# Tuning a nanobody against a bacterial MmcQ/YjbR family protein

The site on this bacterial MmcQ/YjbR family DNA-binding protein posed a mixed chemical problem. Lysines and glutamates shared its strands and loops with aromatic and aliphatic side chains, next to a partly nonpolar helix. A binder had to cover the greasy patches without stranding the charges between them. All structures and outcomes here were computed, and none rests on a binding measurement.

Target sequence: MSFSGATEEVQWEDHLLFKVGGKIFVISALDNTAENMMSMKCDPEIFDELVESEGIVPAPYLAKAKWIAVKKNCRLKPAELKALIKTSYNLVFQKLPKRVKTEIQFPS

Starting nanobody: QVQLVESGGGLVQVGGSLRLSCVVSGSDFDYLDMGWYRQAPGKRREMVADIFDEGITMYAGSVKGRFTISRDNAKKTSYLQMNNVKPEDTGVYYCRLDGLYSYWGQGTQVTVSS

This is the structural model for those sequences.
């Protein structure tokens, strides 16, 4: 519940998309055979270091936008994964238009 | 308010090409994510292609390698280039915009003939 205004939607047949203000901040594979479990936007300052970690790689086709993919074999603790997800949410939220941010924070 | 007008549909032969356009008015176009969906008779509306976050694209497996989504922010237009079309591509194609709210066009018919 720490993600105000977050919604989820199944798209692309086998992916669950998490959105805030209509913008995607997490892409999750529903297919248990998928090598990449989740993808999310990453803080540019730690991107290069983070993708050197076991089980974390630049997200395919999304690396220029500083998205990472987290694999099943990553060593992230649940709290660390939640923190990366929260960072992705915040990065996407901050780029929303002010009017959209206000509506999410103070819904009518 | 936001209006979406699709165009470019019609009759196309199997293996042929067609380009759909979606012109958007009354919105902050650059903020919105865009997609194309389609609906065949008697079936649910399904995703065809999405373009989001600085031009990142996703495609339904059935169209990957054949269709290309793009956007032109100066013209406030989304495009769906359909190449090597197949009979199963027949249906009504809808432009979708995603922001705080989702917006849909009225659709444009694409019919693939053998």
């Amino acid at each position: 519940m720490s993600f105000s205004g977050a919604t989820e939607e199944v798209q692309w047949e086998d992916h669950l998309l998490f959105k805030v203000g209509g913008k995607i901040f997490v892409i999750s594979a529903l297919d248990n055979t998928a090598e990449n479990m989740m993808s999310m936007k990453c803080d540019p300052e730690i991107f290069d270091e983070l993708v050197e970690s076991e089980g974390i790689v630049p997200a395919p086709y999304l690396a220029k936008a500083k998205w990472i993919a987290v694999k099943k074999n990553c060593r992230l603790k649940p709290a660390e994964l939640k923190a990366l997800i929260k960072t992705s949410y915040n990065l996407v939220f901050q780029k929303l238009p002010k009017r959209v941010k206000t509506e999410i924070q103070f819904p009518s | 308010q936001v209006q979406l007008v699709e165009s470019g549909g019609g009759l196309v032969q199997v293996g042929g090409s067609l380009r759909l356009s979606c012109v958007v008015s009354g919105s902050d176009f650059d903020y919105l994510d865009m997609g194309w969906y389609r609906q065949a008779p008697g079936k649910r509306r399904e995703m065809v292609a999405d373009i989001f976050d600085e031009g990142i694209t996703m495609y339904a497996g059935s169209v990957k390698g054949r269709f290309t989504i793009s956007r032109d922010n100066a013209k406030k237009t989304s495009y769906l280039q359909m190449n090597n079309v197949k009979p199963e591509d027949t249906g009504v194609y809808y432009c979708r915009l995603d922001g705080l709210y989702s917006y849909w066009g009225q659709g444009t018919q694409v019919t693939v003939s053998s």

Residues are numbered sequentially along each chain, not by an antibody scheme. Each design was made from, and compared with, the best one so far, called the working design.

## 1. Tyr31 to Thr

The Tyr31 to Thr variant's predicted affinity for the target decreased sharply. In the binder's CDR1, the tyrosine had hydrogen-bonded to the backbone of target Gly21 and lain against target Lys23, Leu96, Pro97 and Val100. With threonine, no reliable complex emerged, probably because the short side chain could not span that surface. The starting sequence remained the working design.

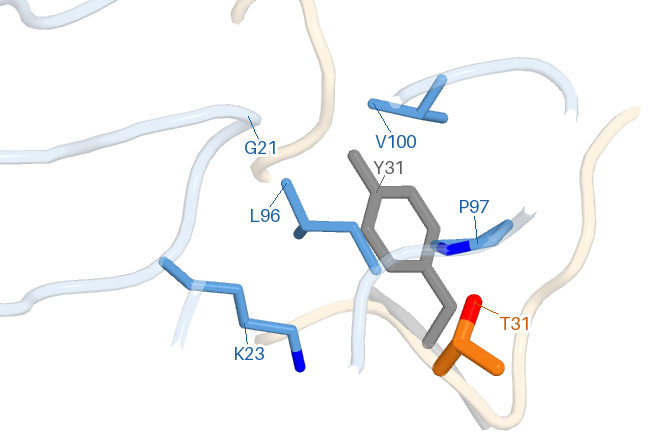
Binder Tyr31 to Thr near target Gly21, Lys23, Leu96, Pro97 and Val100, with the old side chain gray, the new one orange and target residues blue. Dashes in these pictures mark polar contacts in a single prediction; the text follows the consensus of the predictions, so the two can differ.

## 2. Leu32 to Arg, Met58 to Ile and Gly99 to Glu

Changing Leu32 to Arg, Met58 to Ile and Gly99 to Glu seemed to help predicted binding. Binder Leu32 had only grazed target Lys23, whereas arginine hydrogen-bonded to the backbone of target Gly21. In CDR3, Glu99 kept glycine's backbone hydrogen bond to target Gly22 and added a salt bridge to target Arg99 and contact with target Val100. Ile58, in CDR2, rested on target Trp12 as methionine had.

Elsewhere, binder Asp53 gained a salt bridge to target Lys23, while binder Tyr31 gave up its Gly21 hydrogen bond and some packing. No single mutation could be credited, and all three were carried forward.

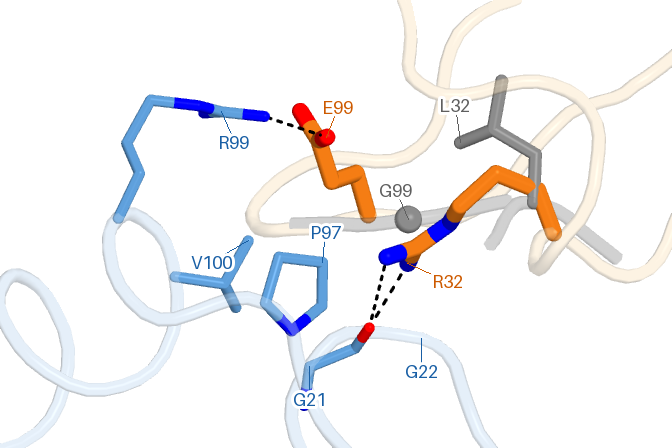
Binder Gly99 to Glu and Leu32 to Arg beside target Gly21, Gly22, Arg99 and Val100.

## 3. Asp98 to Ser

Relative to the working design, Asp98 to Ser was predicted to disfavor complex formation. The CDR3 aspartate had formed a salt bridge with target Lys19, despite sitting near the like charge of target Glu9. Serine retained only the contact with target Gly22. The lost attraction apparently outweighed both the relieved repulsion and a new bridge from binder Glu54 to target Lys23. Asp98 stayed.

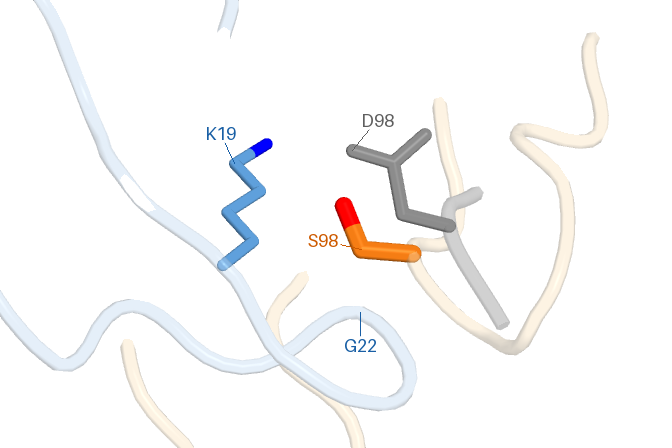
Binder Asp98 to Ser with target Lys19 and Gly22.

## 4. Ile58 to Tyr, Glu99 to Ser and Leu100 to Arg

Ile58 to Tyr, Glu99 to Ser and Leu100 to Arg gave what was likely a much poorer binder, with no dependable modelled pose. Binder Leu100 had lain along target Val100, Glu103 and Ile104, a largely nonpolar surface that might not suit arginine. Serine could not supply the salt bridge to target Arg99, and tyrosine added bulk beside target Trp12. Any of these could have contributed, and none was kept.

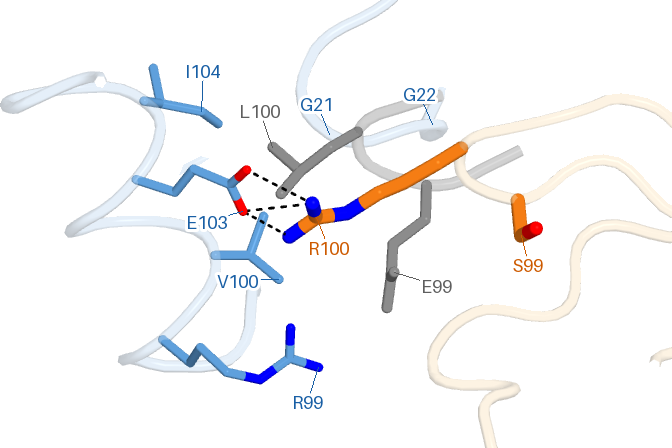
Binder Leu100 to Arg and Glu99 to Ser near target Arg99, Val100, Glu103 and Ile104.

## 5. Ile58 to Phe

It seemed that Ile58 to Phe left predicted affinity lower. Both side chains touched target Trp12, so the contacts did not explain the loss. A rigid ring may have fitted against the indole less comfortably than an aliphatic group. Isoleucine was retained.

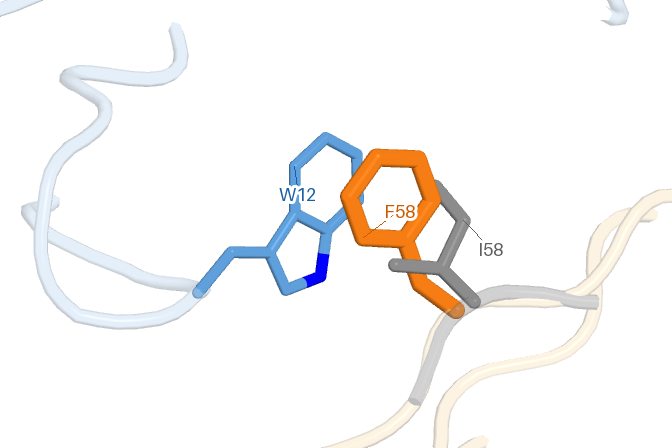
Binder Ile58 to Phe beside target Trp12.

## 6. Arg32 to Ser and Glu99 to Gly

With Arg32 to Ser and Glu99 to Gly, computed affinity decreased. Serine lost the hydrogen bond to target Gly21 and only brushed target Lys23. Glycine preserved the backbone bond to target Gly22 but lost target Arg99 and Val100. Binder Tyr31 picked up packing against target Lys23, Leu96 and Val100, apparently too little to compensate. The working design was unchanged.

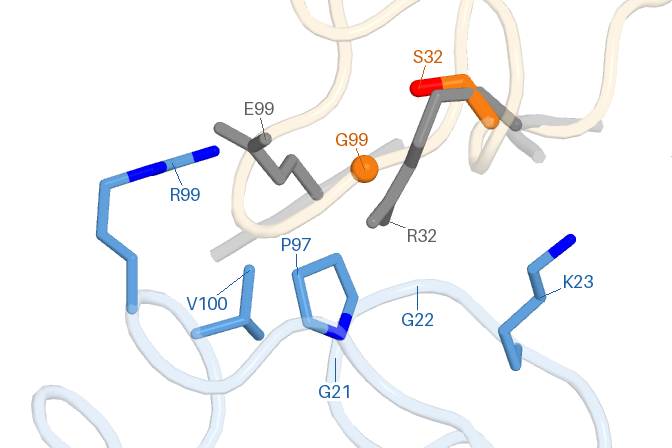
Binder Glu99 to Gly and Arg32 to Ser with target Gly21, Gly22, Lys23, Arg99 and Val100.

## 7. Ile58 to Thr and Asp98 to Leu

The combination of Ile58 to Thr and Asp98 to Leu seemed to hurt predicted binding badly, and the binder could not be placed with confidence. Threonine offered target Trp12 less nonpolar surface, and leucine removed the countercharge for target Lys19. The latter echoed design 3, although the two effects could not be separated. Both mutations were dropped.

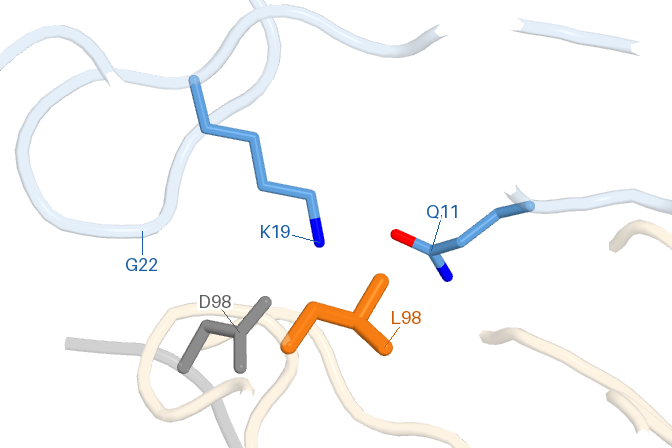
Binder Asp98 to Leu, laid onto the earlier design's pose, near target Gln11, Lys19 and Gly22.

## 8. Asp33 to Glu

Against the working design, Asp33 to Glu was predicted to strongly disfavor complex formation. The CDR1 aspartate had both rested against target Lys23 and formed a salt bridge with it. Glutamate kept the charge, yet yielded no trustworthy pose. One extra methylene presumably misplaced the carboxylate or crowded its neighbors, suggesting that length mattered here. Asp33 stayed.

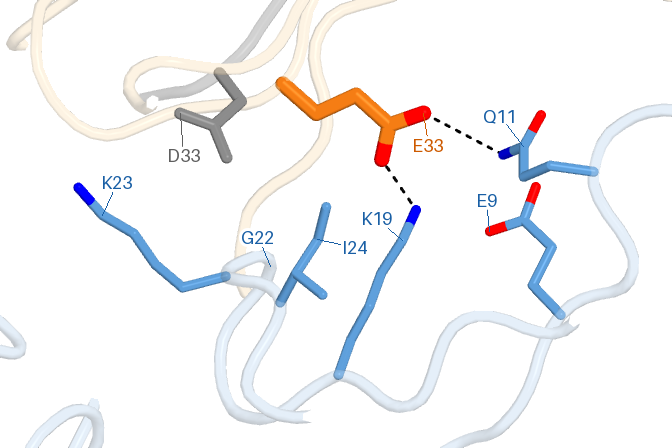
Binder Asp33 to Glu among target Glu9, Gln11, Lys19 and Lys23.

## 9. Arg32 to Pro, Asp33 to Arg and Glu54 to Ile

Arg32 to Pro, Asp33 to Arg and Glu54 to Ile produced a likely far weaker binder, with no settled complex in the model. Proline could not replace arginine's hydrogen bond to target Gly21, and Arg33 put a positive charge where target Lys23 had met a negative one. Binder Glu54 had made only glancing contact with that lysine. The charge reversal was a plausible but unisolated cause, and the set was discarded.

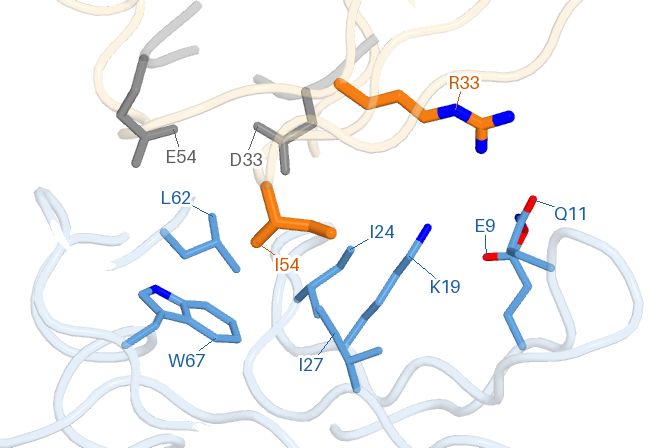
Binder Asp33 to Arg and Glu54 to Ile near target Glu9, Lys19, Ile24, Leu62 and Trp67.

## 10. Met34 to Val and Ile56 to Val

Together, Met34 to Val and Ile56 to Val appeared to leave predicted affinity higher. Binder position 34 had no persistent target contact before or after, and Val56 lay against target Tyr61 and Leu62 just as isoleucine had. Binder Tyr31 gained contact with target Lys95. The smaller side chains may have let the loops settle differently, but the contacts offered little explanation. Both valines entered the working design.

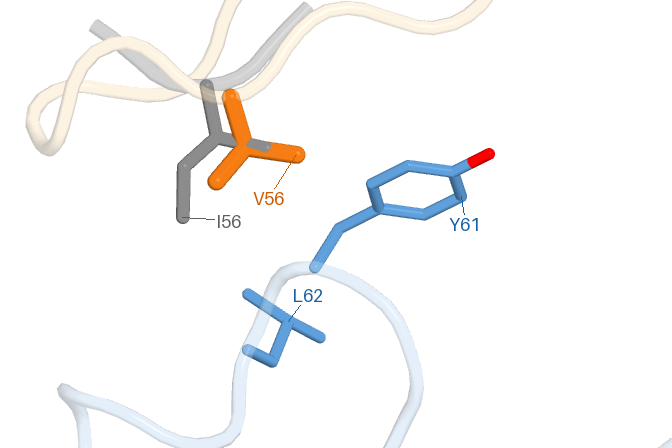
Binder Ile56 to Val with target Tyr61 and Leu62.

## 11. Ile58 to Glu

The Ile58 to Glu variant's computed affinity decreased steeply, and no credible pose remained. Isoleucine had covered part of target Trp12. A carboxylate there would probably have to shed water for little return. Read with design 5, this suggested a preference for a medium-sized aliphatic side chain, and Ile58 was kept.

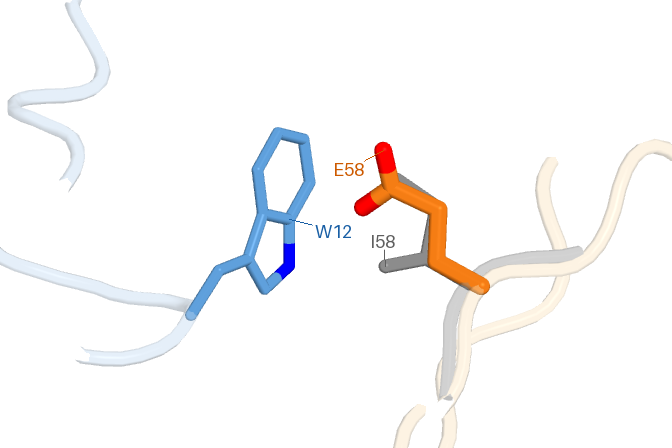
Binder Ile58 to Glu, laid onto the earlier design's pose, beside target Trp12.

## 12. Phe52 to Leu

The Phe52 to Leu change seemed to help predicted binding greatly. The CDR2 phenylalanine had pressed against target Trp12, Ile24 and Leu62, whereas leucine only skimmed the first two. Reduced contact did not itself explain the gain, though the ring may have crowded the interface and kept neighboring residues from seating well. Leu52 was carried forward.

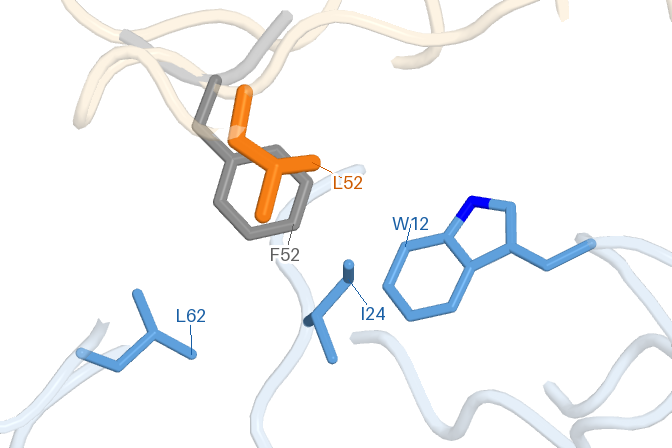
Binder Phe52 to Leu among target Trp12, Ile24 and Leu62.

## 13. Leu52 to Pro and Ile58 to Asn

Compared with the working design, Leu52 to Pro with Ile58 to Asn was predicted to disfavor the complex heavily, leaving no reliable pose. Leucine had touched the target only lightly, but proline might have distorted the CDR2 backbone. Asparagine put a polar amide where isoleucine had met target Trp12. Neither mutation was adopted.

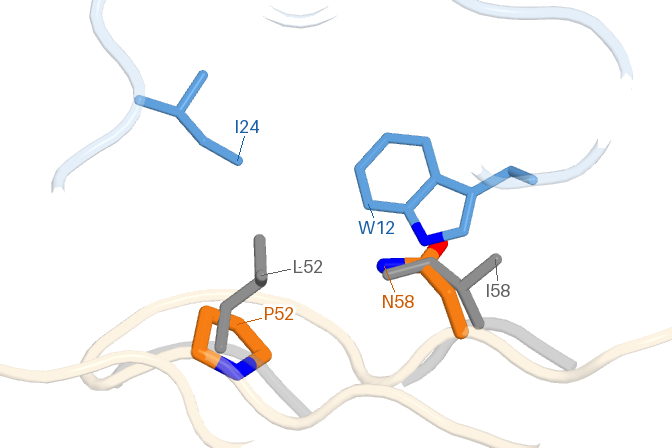
Binder Ile58 to Asn and Leu52 to Pro near target Trp12 and Ile24.

## 14. Asp53 to Gln, Glu54 to Pro and Ile58 to Phe

Asp53 to Gln, Glu54 to Pro and Ile58 to Phe made a likely much poorer binder, whose modelled placement was uncertain. Glutamine lacked the charge for aspartate's salt bridge to target Lys23, and proline constrained a position that had contacted target Leu62. Phe58, beside target Trp12, had already been unfavorable alone, so the other two mutations could not be judged individually. The working design stood.

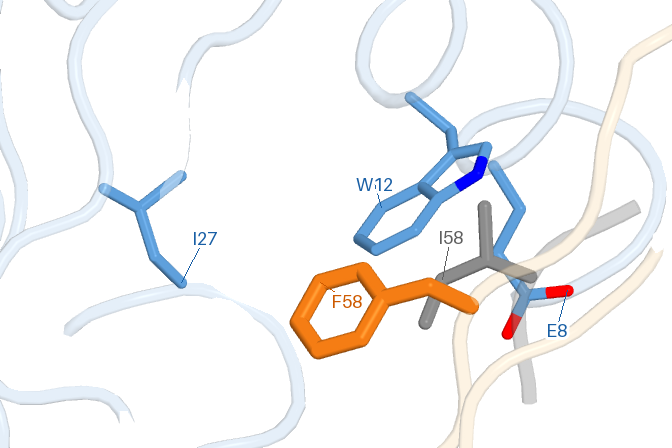
Binder Ile58 to Phe with target Glu8, Trp12 and Ile27.

## 15. Arg32 to Ser and Glu99 to Gly

In the current background, Arg32 to Ser and Glu99 to Gly seemed to leave predicted affinity far lower. Ser32 made no lasting contact, and Gly99 lost even the backbone bond to target Gly22, along with the bridge to target Arg99. Binder Tyr31 regained its hydrogen bond to target Gly21, but binder Asp33 lost its bridge to target Lys23 and binder Tyr37 its bond to target Gln11. This wider loosening may explain the larger penalty than in design 6. Arg32 and Glu99 stayed.

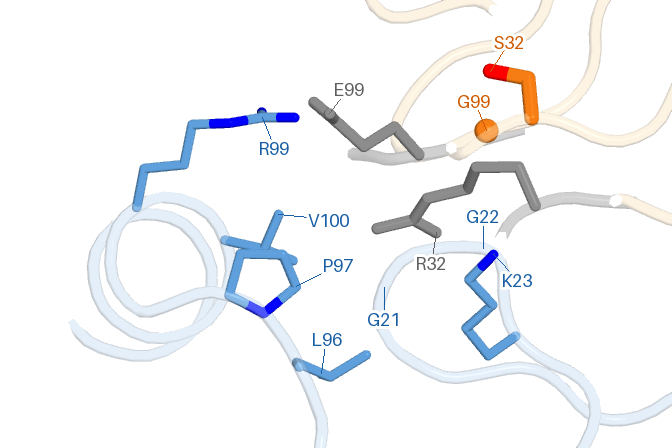
Binder Glu99 to Gly and Arg32 to Ser near target Gly21, Gly22, Lys23 and Arg99.

## 16. Asp33 to Gln, Glu54 to Leu and Val56 to Leu

With Asp33 to Gln, Glu54 to Leu and Val56 to Leu, predicted affinity decreased sharply. The binder shifted, and Gln33 hydrogen-bonded to target Gln11 and Lys19 in place of the salt bridge to target Lys23. Leu54 reached target Ile24 and Trp67 as well as Leu62, while Leu56 left target Tyr61 and Leu62 for Trp12. Binder Tyr37 and Asp50 lost their bonds to target Gln11, and binder Met47 left target Trp12. The new contacts apparently did not repay these losses, and the mutations were set aside.

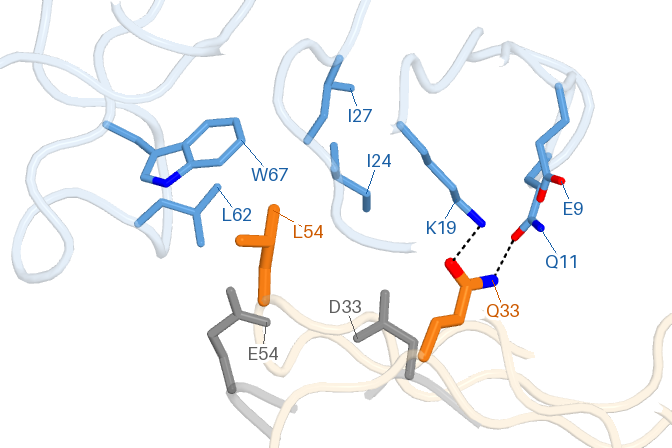
Binder Glu54 to Leu and Asp33 to Gln, with the old binder laid onto the new pose, near target Gln11, Lys19, Ile24, Leu62 and Trp67.

## 17. Asp28 to Ile and Glu99 to Thr

Changing Asp28 to Ile and Glu99 to Thr seemed to hurt predicted binding severely. Binder Asp28 had rested on target Pro97, a contact isoleucine did not hold. Threonine kept the backbone bond to target Gly22 but lost target Arg99 and Val100, while binder Leu100 gained contact with target Ile104. The missing salt bridge was a reasonable suspect, though position 99 was never changed alone. Neither mutation was kept.

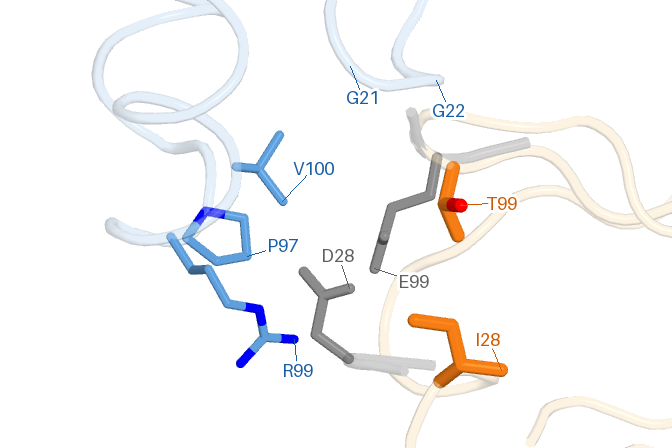
Binder Glu99 to Thr and Asp28 to Ile with target Gly22, Pro97, Arg99 and Val100.

## What this target wants from a binder

Design 12 was the best overall, with a confidently modelled interface and much stronger predicted binding than the start. It carried Leu32 to Arg, Met34 to Val, Phe52 to Leu, Ile56 to Val, Met58 to Ile and Gly99 to Glu.

Final sequence: QVQLVESGGGLVQVGGSLRLSCVVSGSDFDYRDVGWYRQAPGKRREMVADILDEGVTIYAGSVKGRFTISRDNAKKTSYLQMNNVKPEDTGVYYCRLDELYSYWGQGTQVTVSS

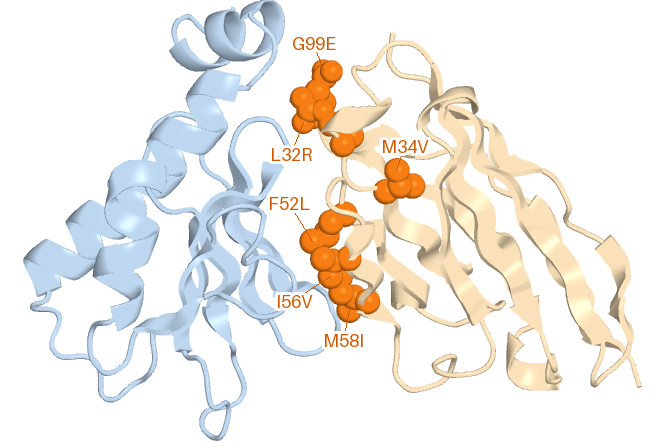
The whole final complex, with the target pale blue, the binder pale orange and side chains that differ from the start shown as orange spheres.

The predictions favored well-placed acids opposite the target's basic residues: binder Asp33 and Asp53 at target Lys23, binder Asp98 at target Lys19, and binder Glu99 at target Arg99. Only Asp33 and Asp98 were tested singly. Binder Arg32 bonded to the backbone of target Gly21, and binder Tyr31 was preferred to threonine. Binder Tyr37 and Asp50, at target Gln11, and binder Arg96, at target Glu9, added polar links that were never varied.

On the nonpolar patches, the predictions favored aliphatic side chains of modest size: binder Ile58 on target Trp12, a lightly touching binder Leu52 nearby, binder Val56 on target Tyr61 and Leu62, and binder Leu100 on the target helix. They argued against phenylalanine at binder positions 52 and 58, an acid at 58, lengthening Asp33 and removing the charge of Asp98. Combinations that introduced proline into CDR1 or CDR2, or took away Glu99, also fared poorly in the models.